# Minibinder changes against a Euplotes crassus autophagy-related protein

The target is an autophagy-related protein from Euplotes crassus.

Target sequence: MEDYKSGPLATRKAASKKATDKFPSKIPIICQKSTSSVLPSLAKSKFLIPKSLEVLEFERLIRKRISLDEREAIFFLINGKIMPRKDSTMEQVYEKEKDEDGFLYVIYTEENFIG

Starting binder sequence: QEYLVPFREGGATWEVALNLPMMRRELRRVMRLLRDGDLSEQEFAEFNDYFLELRAIYRAAKRQ

Modelled complex:
Amino acid sequence: MEDYKSGPLATRKAASKKATDKFPSKIPIICQKSTSSVLPSLAKSKFLIPKSLEVLEFERLIRKRISLDEREAIFFLINGKIMPRKDSTMEQVYEKEKDEDGFLYVIYTEENFIG
Amino acid sequence: QEYLVPFREGGATWEVALNLPMMRRELRRVMRLLRDGDLSEQEFAEFNDYFLELRAIYRAAKRQ
Repeated sequence: MEDYKSGPLATRKAASKKATDKFPSKIPIICQKSTSSVLPSLAKSKFLIPKSLEVLEFERLIRKRISLDEREAIFFLINGKIMPRKDSTMEQVYEKEKDEDGFLYVIYTEENFIG
Repeated sequence: QEYLVPFREGGATWEVALNLPMMRRELRRVMRLLRDGDLSEQEFAEFNDYFLELRAIYRAAKRQ
């Protein structure tokens, strides 16, 4: 599992708080490519996502951003688990899986991790 | 259909996801912040740049 957090917890908490203070209806997400993945990298890793957005819609947004062909497999991981794809909202995922620092950390890769 | 609108804060860029109705509401919210908000000079510049980007993307999205 790649470590995609950087800096002291207090600094990271301050960053997420600033973002949610400025955008109170949004979820702060760090979305990055797995370091071992051959998929295209995102140019920007920080996202502010509507709480009401469905997980499937978030996936489509990232696929479009990295110009991924529909036929290519992509898996999103949070806390070592595959991100739910169906009728969950981003708010539901955030409340359950957010980091202590207030960010939701998402990694994408072309492979499904086997536990 | 969601669009990504950049919000630049210091050296970092946030991608703010918004659909068309959300962009209209966001334009109104940001305009009120710029007019009446208690913003630092830096925050004002950040939201001003964001407003201009958002308005441009919104106008482009409406033409489609």

All structures and binding outcomes here are computed predictions, with no experimental measurement behind them.

## The paired strand and the neighbouring loop

With Ala17Leu, predicted binding weakens sharply relative to the starting design. Binder Ala17 sits in the second strand, where it hydrogen-bonds backbone to backbone with target Leu48 and rests against target Ile49. The mutant has no reliable docked position, which suggests that leucine is too bulky for the space where the strands meet. Alanine stays.

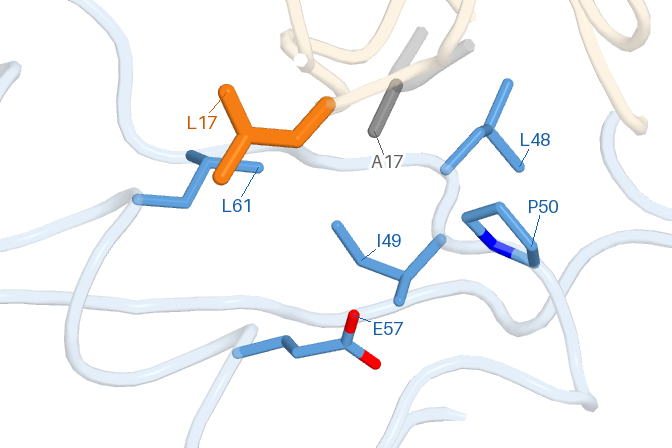
Ala17Leu is overlaid on the earlier pose, with the old side chain gray, the new one orange, and target Leu48, Ile49, Pro50 and Leu61 blue. These views use one predicted model apiece and draw its polar contacts as dashes; the text follows the consensus of the predictions, so the two can differ.

The predicted interaction between the target and the Glu15Leu mutant benefits. Binder Glu15, on the same strand, touches target Lys44 and Phe47 and forms a salt bridge with target Arg65. Leucine replaces that bridge with packing against Arg65, keeping the other contacts and the backbone hydrogen bonds to target Lys46 and Leu48. The aromatic ring and the hydrocarbon stems of the basic side chains probably make this patch more hydrophobic than its charge implies. Glu15Leu becomes the running best.

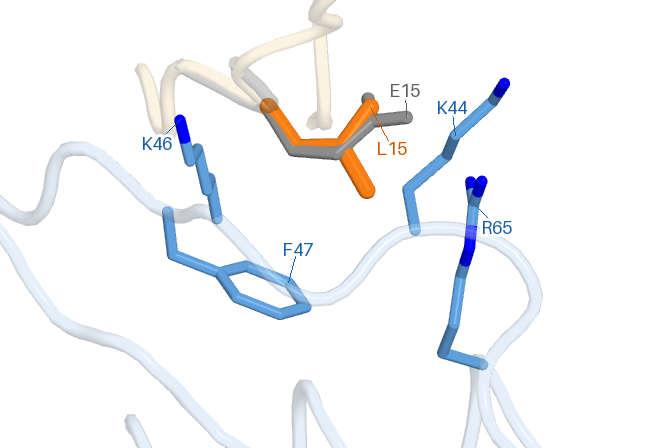
Glu15Leu is shown among target Lys44, Lys46, Phe47 and Arg65.

Glu9Lys appears to impair predicted binding severely. Binder Glu9, in the loop between the strands, makes a salt bridge with target Lys22, and with lysine there the binder cannot be placed with confidence. A likely cause is that an attraction becomes a repulsion between positive charges. The change is dropped.

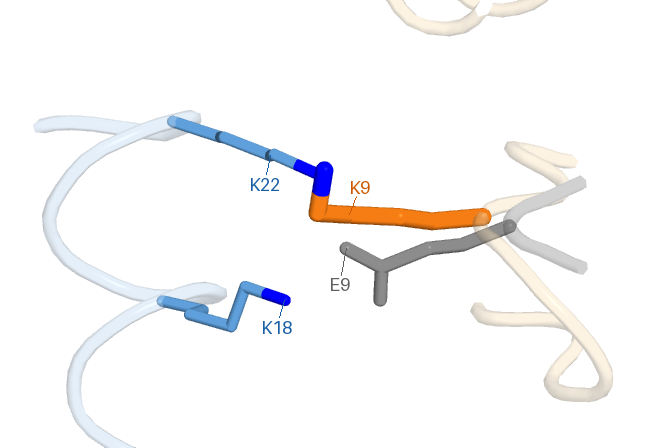
Glu9Lys is overlaid on the earlier pose beside target Lys18 and Lys22.

## The hairpin and the surface around target Phe23

The model suggests that Gln1Arg/Leu4Lys/Phe7Tyr leaves affinity far lower than that of the running best. Beforehand, binder Gln1 only grazes target Lys64, while in the first strand Leu4 lies against target Phe47 and Leu61, and Phe7 against target Lys22 and Phe23. The mutant docks differently, and none of the new residues holds a steady contact. Putting a charge on a hydrophobic patch is a plausible cost, but the three effects cannot be separated. None is kept.

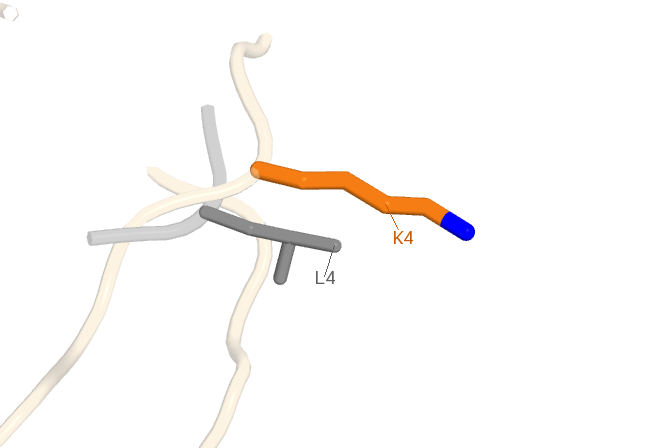
Leu4Lys is shown with the old binder overlaid on the new pose and no target residue near enough to draw.

When introduced into this binder, Tyr50Leu greatly impairs modelled binding. Tyr50 reaches from the binder's second helix to target Phe23, and the leucine mutant yields no dependable pose. Leucine is hydrophobic too, so the contact may depend on the reach or flat face of the ring. Tyrosine remains.

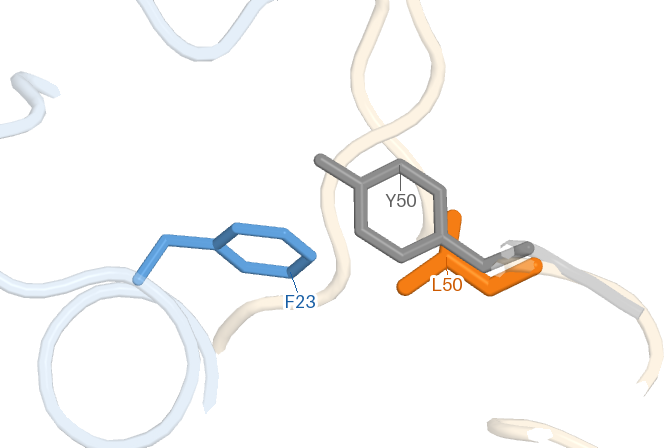
Tyr50Leu is overlaid on the earlier pose next to target Phe23.

With Leu15Lys, computed binding weakens by a wide margin. Binder Leu15 nestles among target Lys44, Phe47 and Arg65, whereas lysine leaves the docking uncertain. This site accommodates glutamate and prefers leucine, so repulsion from the flanking positive charges is a reasonable inference. The running best keeps Leu15.

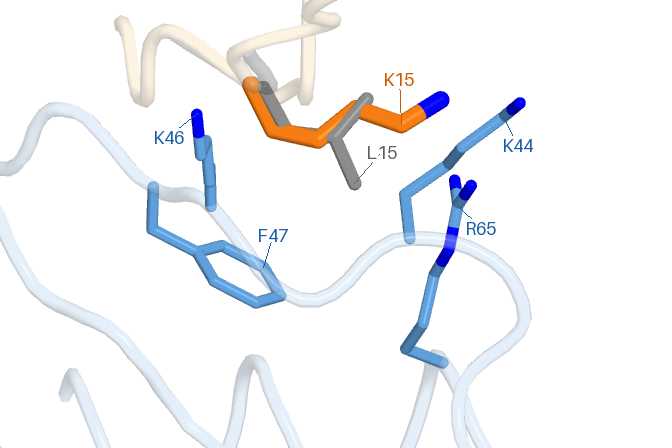
Leu15Lys is overlaid on the earlier pose with target Lys44, Lys46, Phe47 and Arg65.

The modelled interaction between the target and the Glu9Arg/Ala17Glu/Leu18Ala mutant suffers badly. In the running best, binder Glu9 pairs with target Lys22, Ala17 meets target Leu48 and Ile49, and its strand neighbour Leu18 brushes target Lys26. No trustworthy pose emerges for the mutant. The charge reversal at 9 and the larger residue at 17 both echo earlier losses, though neither is isolated here. All three changes are discarded.

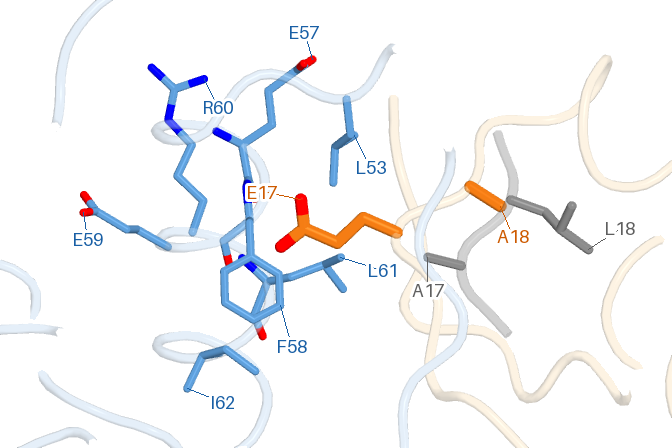
Ala17Glu and Leu18Ala are overlaid on the earlier pose, with target residues including Leu53, Glu57, Phe58 and Leu61.

## The amino-terminal loop and the helices

Glu2Phe/Asn19Ser appears to improve predicted binding. Binder Glu2, in the amino-terminal loop, lies on target Leu53 and Leu61 with its negative charge close to target Glu57. Phenylalanine keeps both leucine contacts and removes the like-charge pairing, while binder loop position 19 has no lasting target contact as either residue. Phe2 is thus the likelier contributor, although it is not tested alone. Both changes enter the running best.

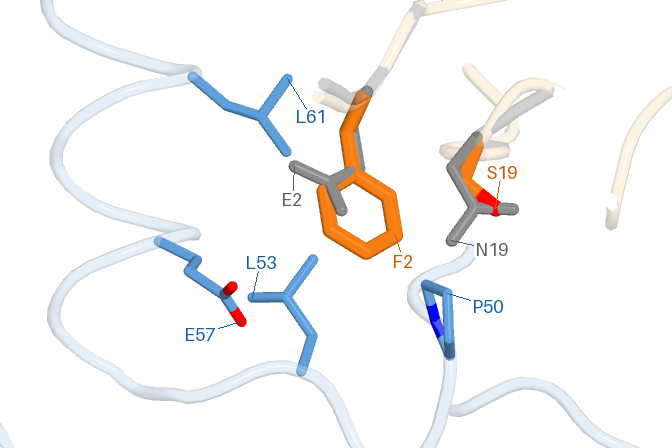
Glu2Phe and Asn19Ser are shown with target Pro50, Leu53, Glu57 and Leu61.

The model suggests that Phe2Leu/Ala17Thr/Glu46Asp leaves affinity much lower than before. Binder Leu2 still touches target Leu53 but no longer reaches Leu61. Binder Thr17 keeps the alanine's contacts and also meets target Pro50 and Leu61. In the binder's second helix, the shorter Asp46 loses the salt bridge that Glu46 makes with target Lys22. Lost reach, crowding beside the paired strand, or both could be responsible, and the mutant is set aside.

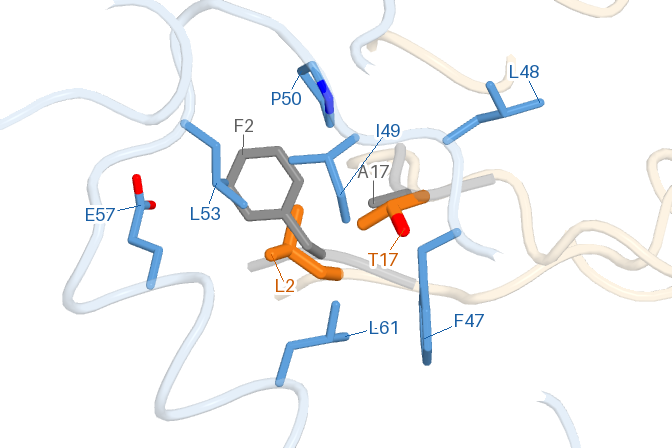
Ala17Thr and Phe2Leu are shown with target residues including Leu48, Ile49, Pro50, Leu53 and Leu61.

When introduced into this binder, Glu26Met/Glu46Tyr strongly impairs computed binding. In the first helix, Met26 settles against target Phe23, which Glu26 only skims, but binder Tyr46 gives up the bridge to target Lys22 and finds no steady partner.

Elsewhere, binder Leu4 gains contact with target Arg65, and binder Glu9 bridges to target Lys18 and leans on Lys22. Against that, binder Phe2 leaves target Leu61, binder Met22 leaves target Pro50, and binder Arg29 loses its hydrogen bond to the backbone of target Lys22. These scattered losses seem to outweigh the gains, and neither change is kept.

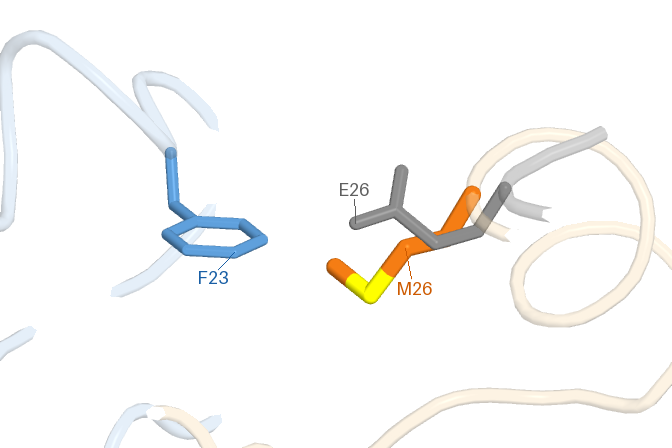
Glu26Met is shown beside target Phe23, with the old binder overlaid on the new pose.

With Phe47Trp, predicted binding improves. The binder's Phe47, in the second helix, contacts target Lys22, and the larger tryptophan spans both Lys22 and Phe23. Binder Glu9 also gains a salt bridge with target Lys18 and packing against Lys18 and Lys22. The broader ring probably covers this part of the target more fully. Trp47 is carried forward.

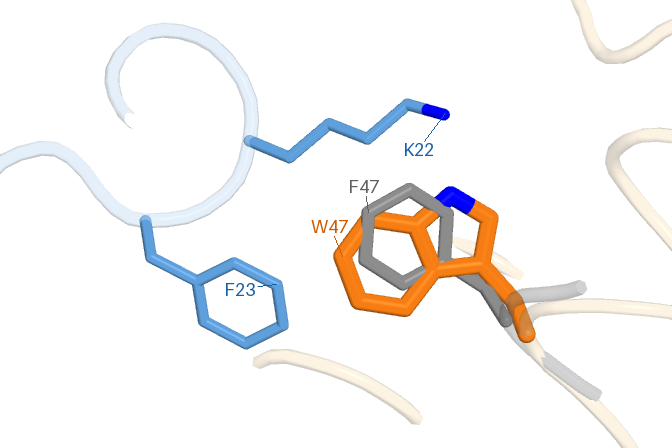
Phe47Trp is shown with target Lys22 and Phe23.

The computed interaction between the target and the Gln42Glu mutant is essentially unaffected. Binder position 42, also in the second helix, has no stable target contact before or after, so the added charge presumably has little to act on. The running best retains Gln42.

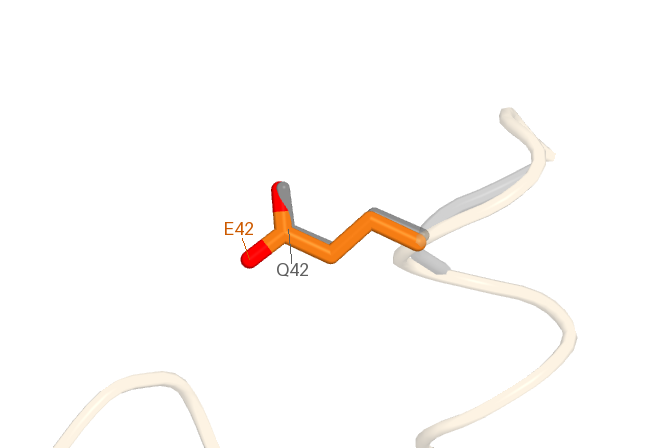
Gln42Glu is shown with no target residue close enough to draw.

## The hairpin turn and its flanking strands

Ala12Gly/Glu41Ala/Ile57Thr appears to improve modelled binding. Binder loop position 12 makes only glancing contact with target Lys46 as either residue, and positions 41 and 57 in the second helix hold no steady target contact before or after. However, binder Gly11 gains a hydrogen bond from its backbone to target Lys46, while binder Glu9 loses its recently added contacts with target Lys18 and Lys22, keeping the Lys22 salt bridge. Glycine's flexibility may let the turn adjust, but the helix changes could also contribute. All three join the running best.

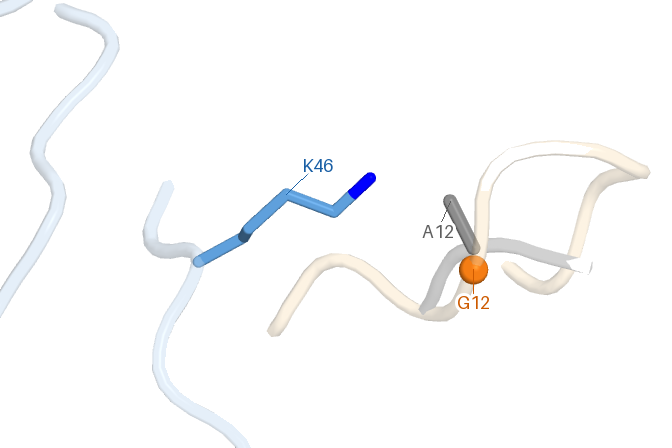
Ala12Gly is shown beside target Lys46.

The model suggests that Leu4Phe leaves affinity about where it was. In the binder's first strand, phenylalanine keeps leucine's contacts with target Phe47 and Leu61 and adds target Arg65. Either hydrophobic side chain seems to cover the patch adequately, and the extra contact brings no clear advantage. Leu4 stays.

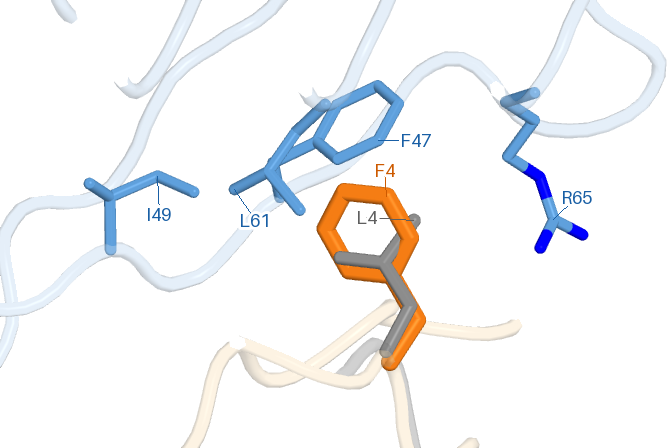
Leu4Phe is shown with target Phe47, Ile49, Leu61 and Arg65.

When introduced into this binder, Phe2Ile/Gly12Ala/Leu15Gln impairs predicted binding. In the running best, Phe2 touches target Pro50, Leu53 and Leu61, and isoleucine reaches only the leucines. Binder Gln15 preserves the strand pairing but loses contact with target Arg65. With alanine back at 12, the hydrogen bond from binder Gly11 to target Lys46 disappears and binder Glu9 regains its extra contacts. That reversal fits a role for Gly12 in shaping the turn, though reduced packing at 2 and 15 may equally explain the decline. The changes are dropped.

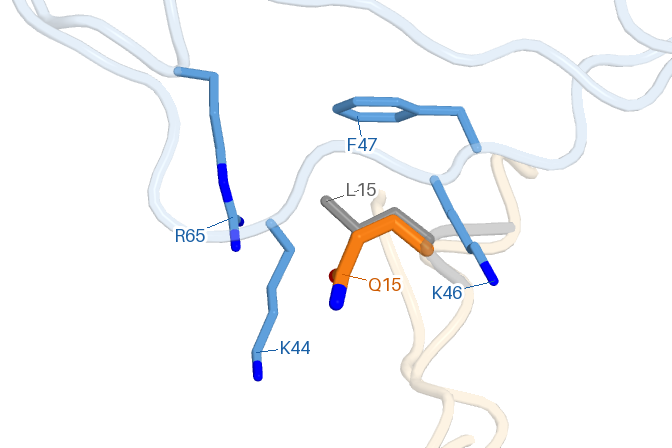
Leu15Gln is shown among target Lys44, Lys46, Phe47 and Arg65.

With Ala17Glu alone, predicted binding weakens greatly. Binder Glu17 retains the contacts with target Leu48 and Ile49, adds a backbone hydrogen bond with target Lys26, and presses against target Pro50, Leu53 and Leu61. Meanwhile, binder Phe2 loses target Leu61. Despite the added contacts, a carboxylate is probably costly to bury in this tight, nonpolar space, and it may crowd Phe2 aside. Ala17 is retained.

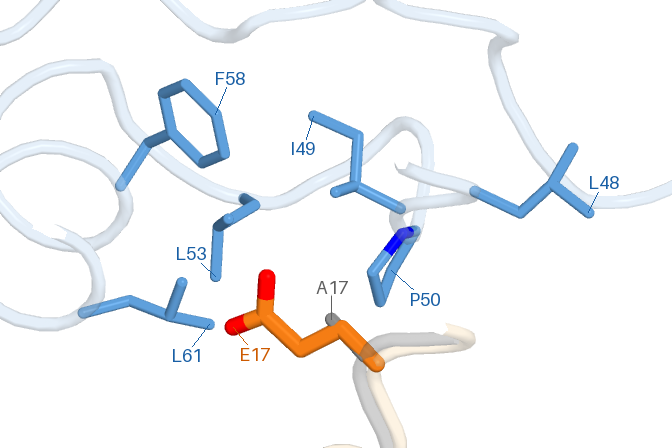
Ala17Glu is shown with target Leu48, Ile49, Pro50, Leu53, Phe58 and Leu61.

## The whole interface

The best design overall carries Glu2Phe/Ala12Gly/Glu15Leu/Asn19Ser/Glu41Ala/Phe47Trp/Ile57Thr. Its interface is modelled with confidence, and its predicted binding is far better than that of the starting design.

Final binder sequence: QFYLVPFREGGGTWLVALSLPMMRRELRRVMRLLRDGDLSAQEFAEWNDYFLELRATYRAAKRQ

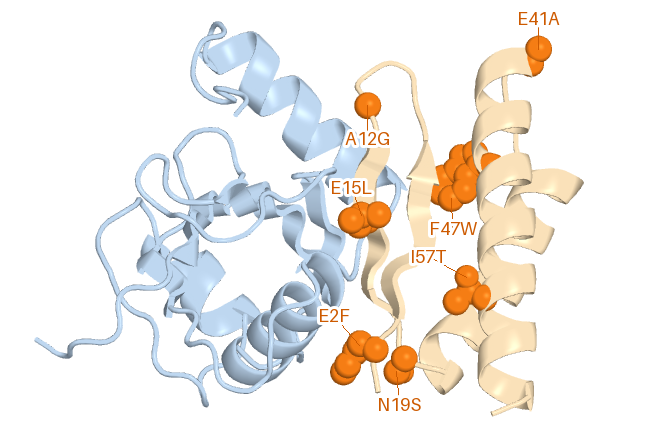
The final complex is shown with the target pale blue, the binder pale orange, and the side chains that differ from the start as orange spheres.

The predictions favor a binder strand that pairs with the backbone of target Lys46 and Leu48, with leucine at binder position 15 and a small alanine at 17. On that strand, Trp14 sits among target Ala19, Pro28, Lys46, Phe47, Leu48 and Phe103, and binder Val16 meets target Phe23 and Leu48. Both look central, although neither is varied.

Around target Lys22 and Phe23, the favored binder offers aromatic rings at 7, 47 and 50, with tryptophan preferred at 47, and an acidic residue at 9. On the other side of the strand, it covers target Phe47, Pro50, Leu53 and Leu61 with phenylalanine at binder position 2 and leucine or phenylalanine at 4. Support for binder Phe2, Phe7 and a flexible Gly12 comes only from combined changes.

The predictions disfavor positive charge at binder positions 9 and 15, larger side chains at 17, and replacing the ring at 50 with leucine. Less directly, they also argue against lysine at 4 and against replacing binder Glu46.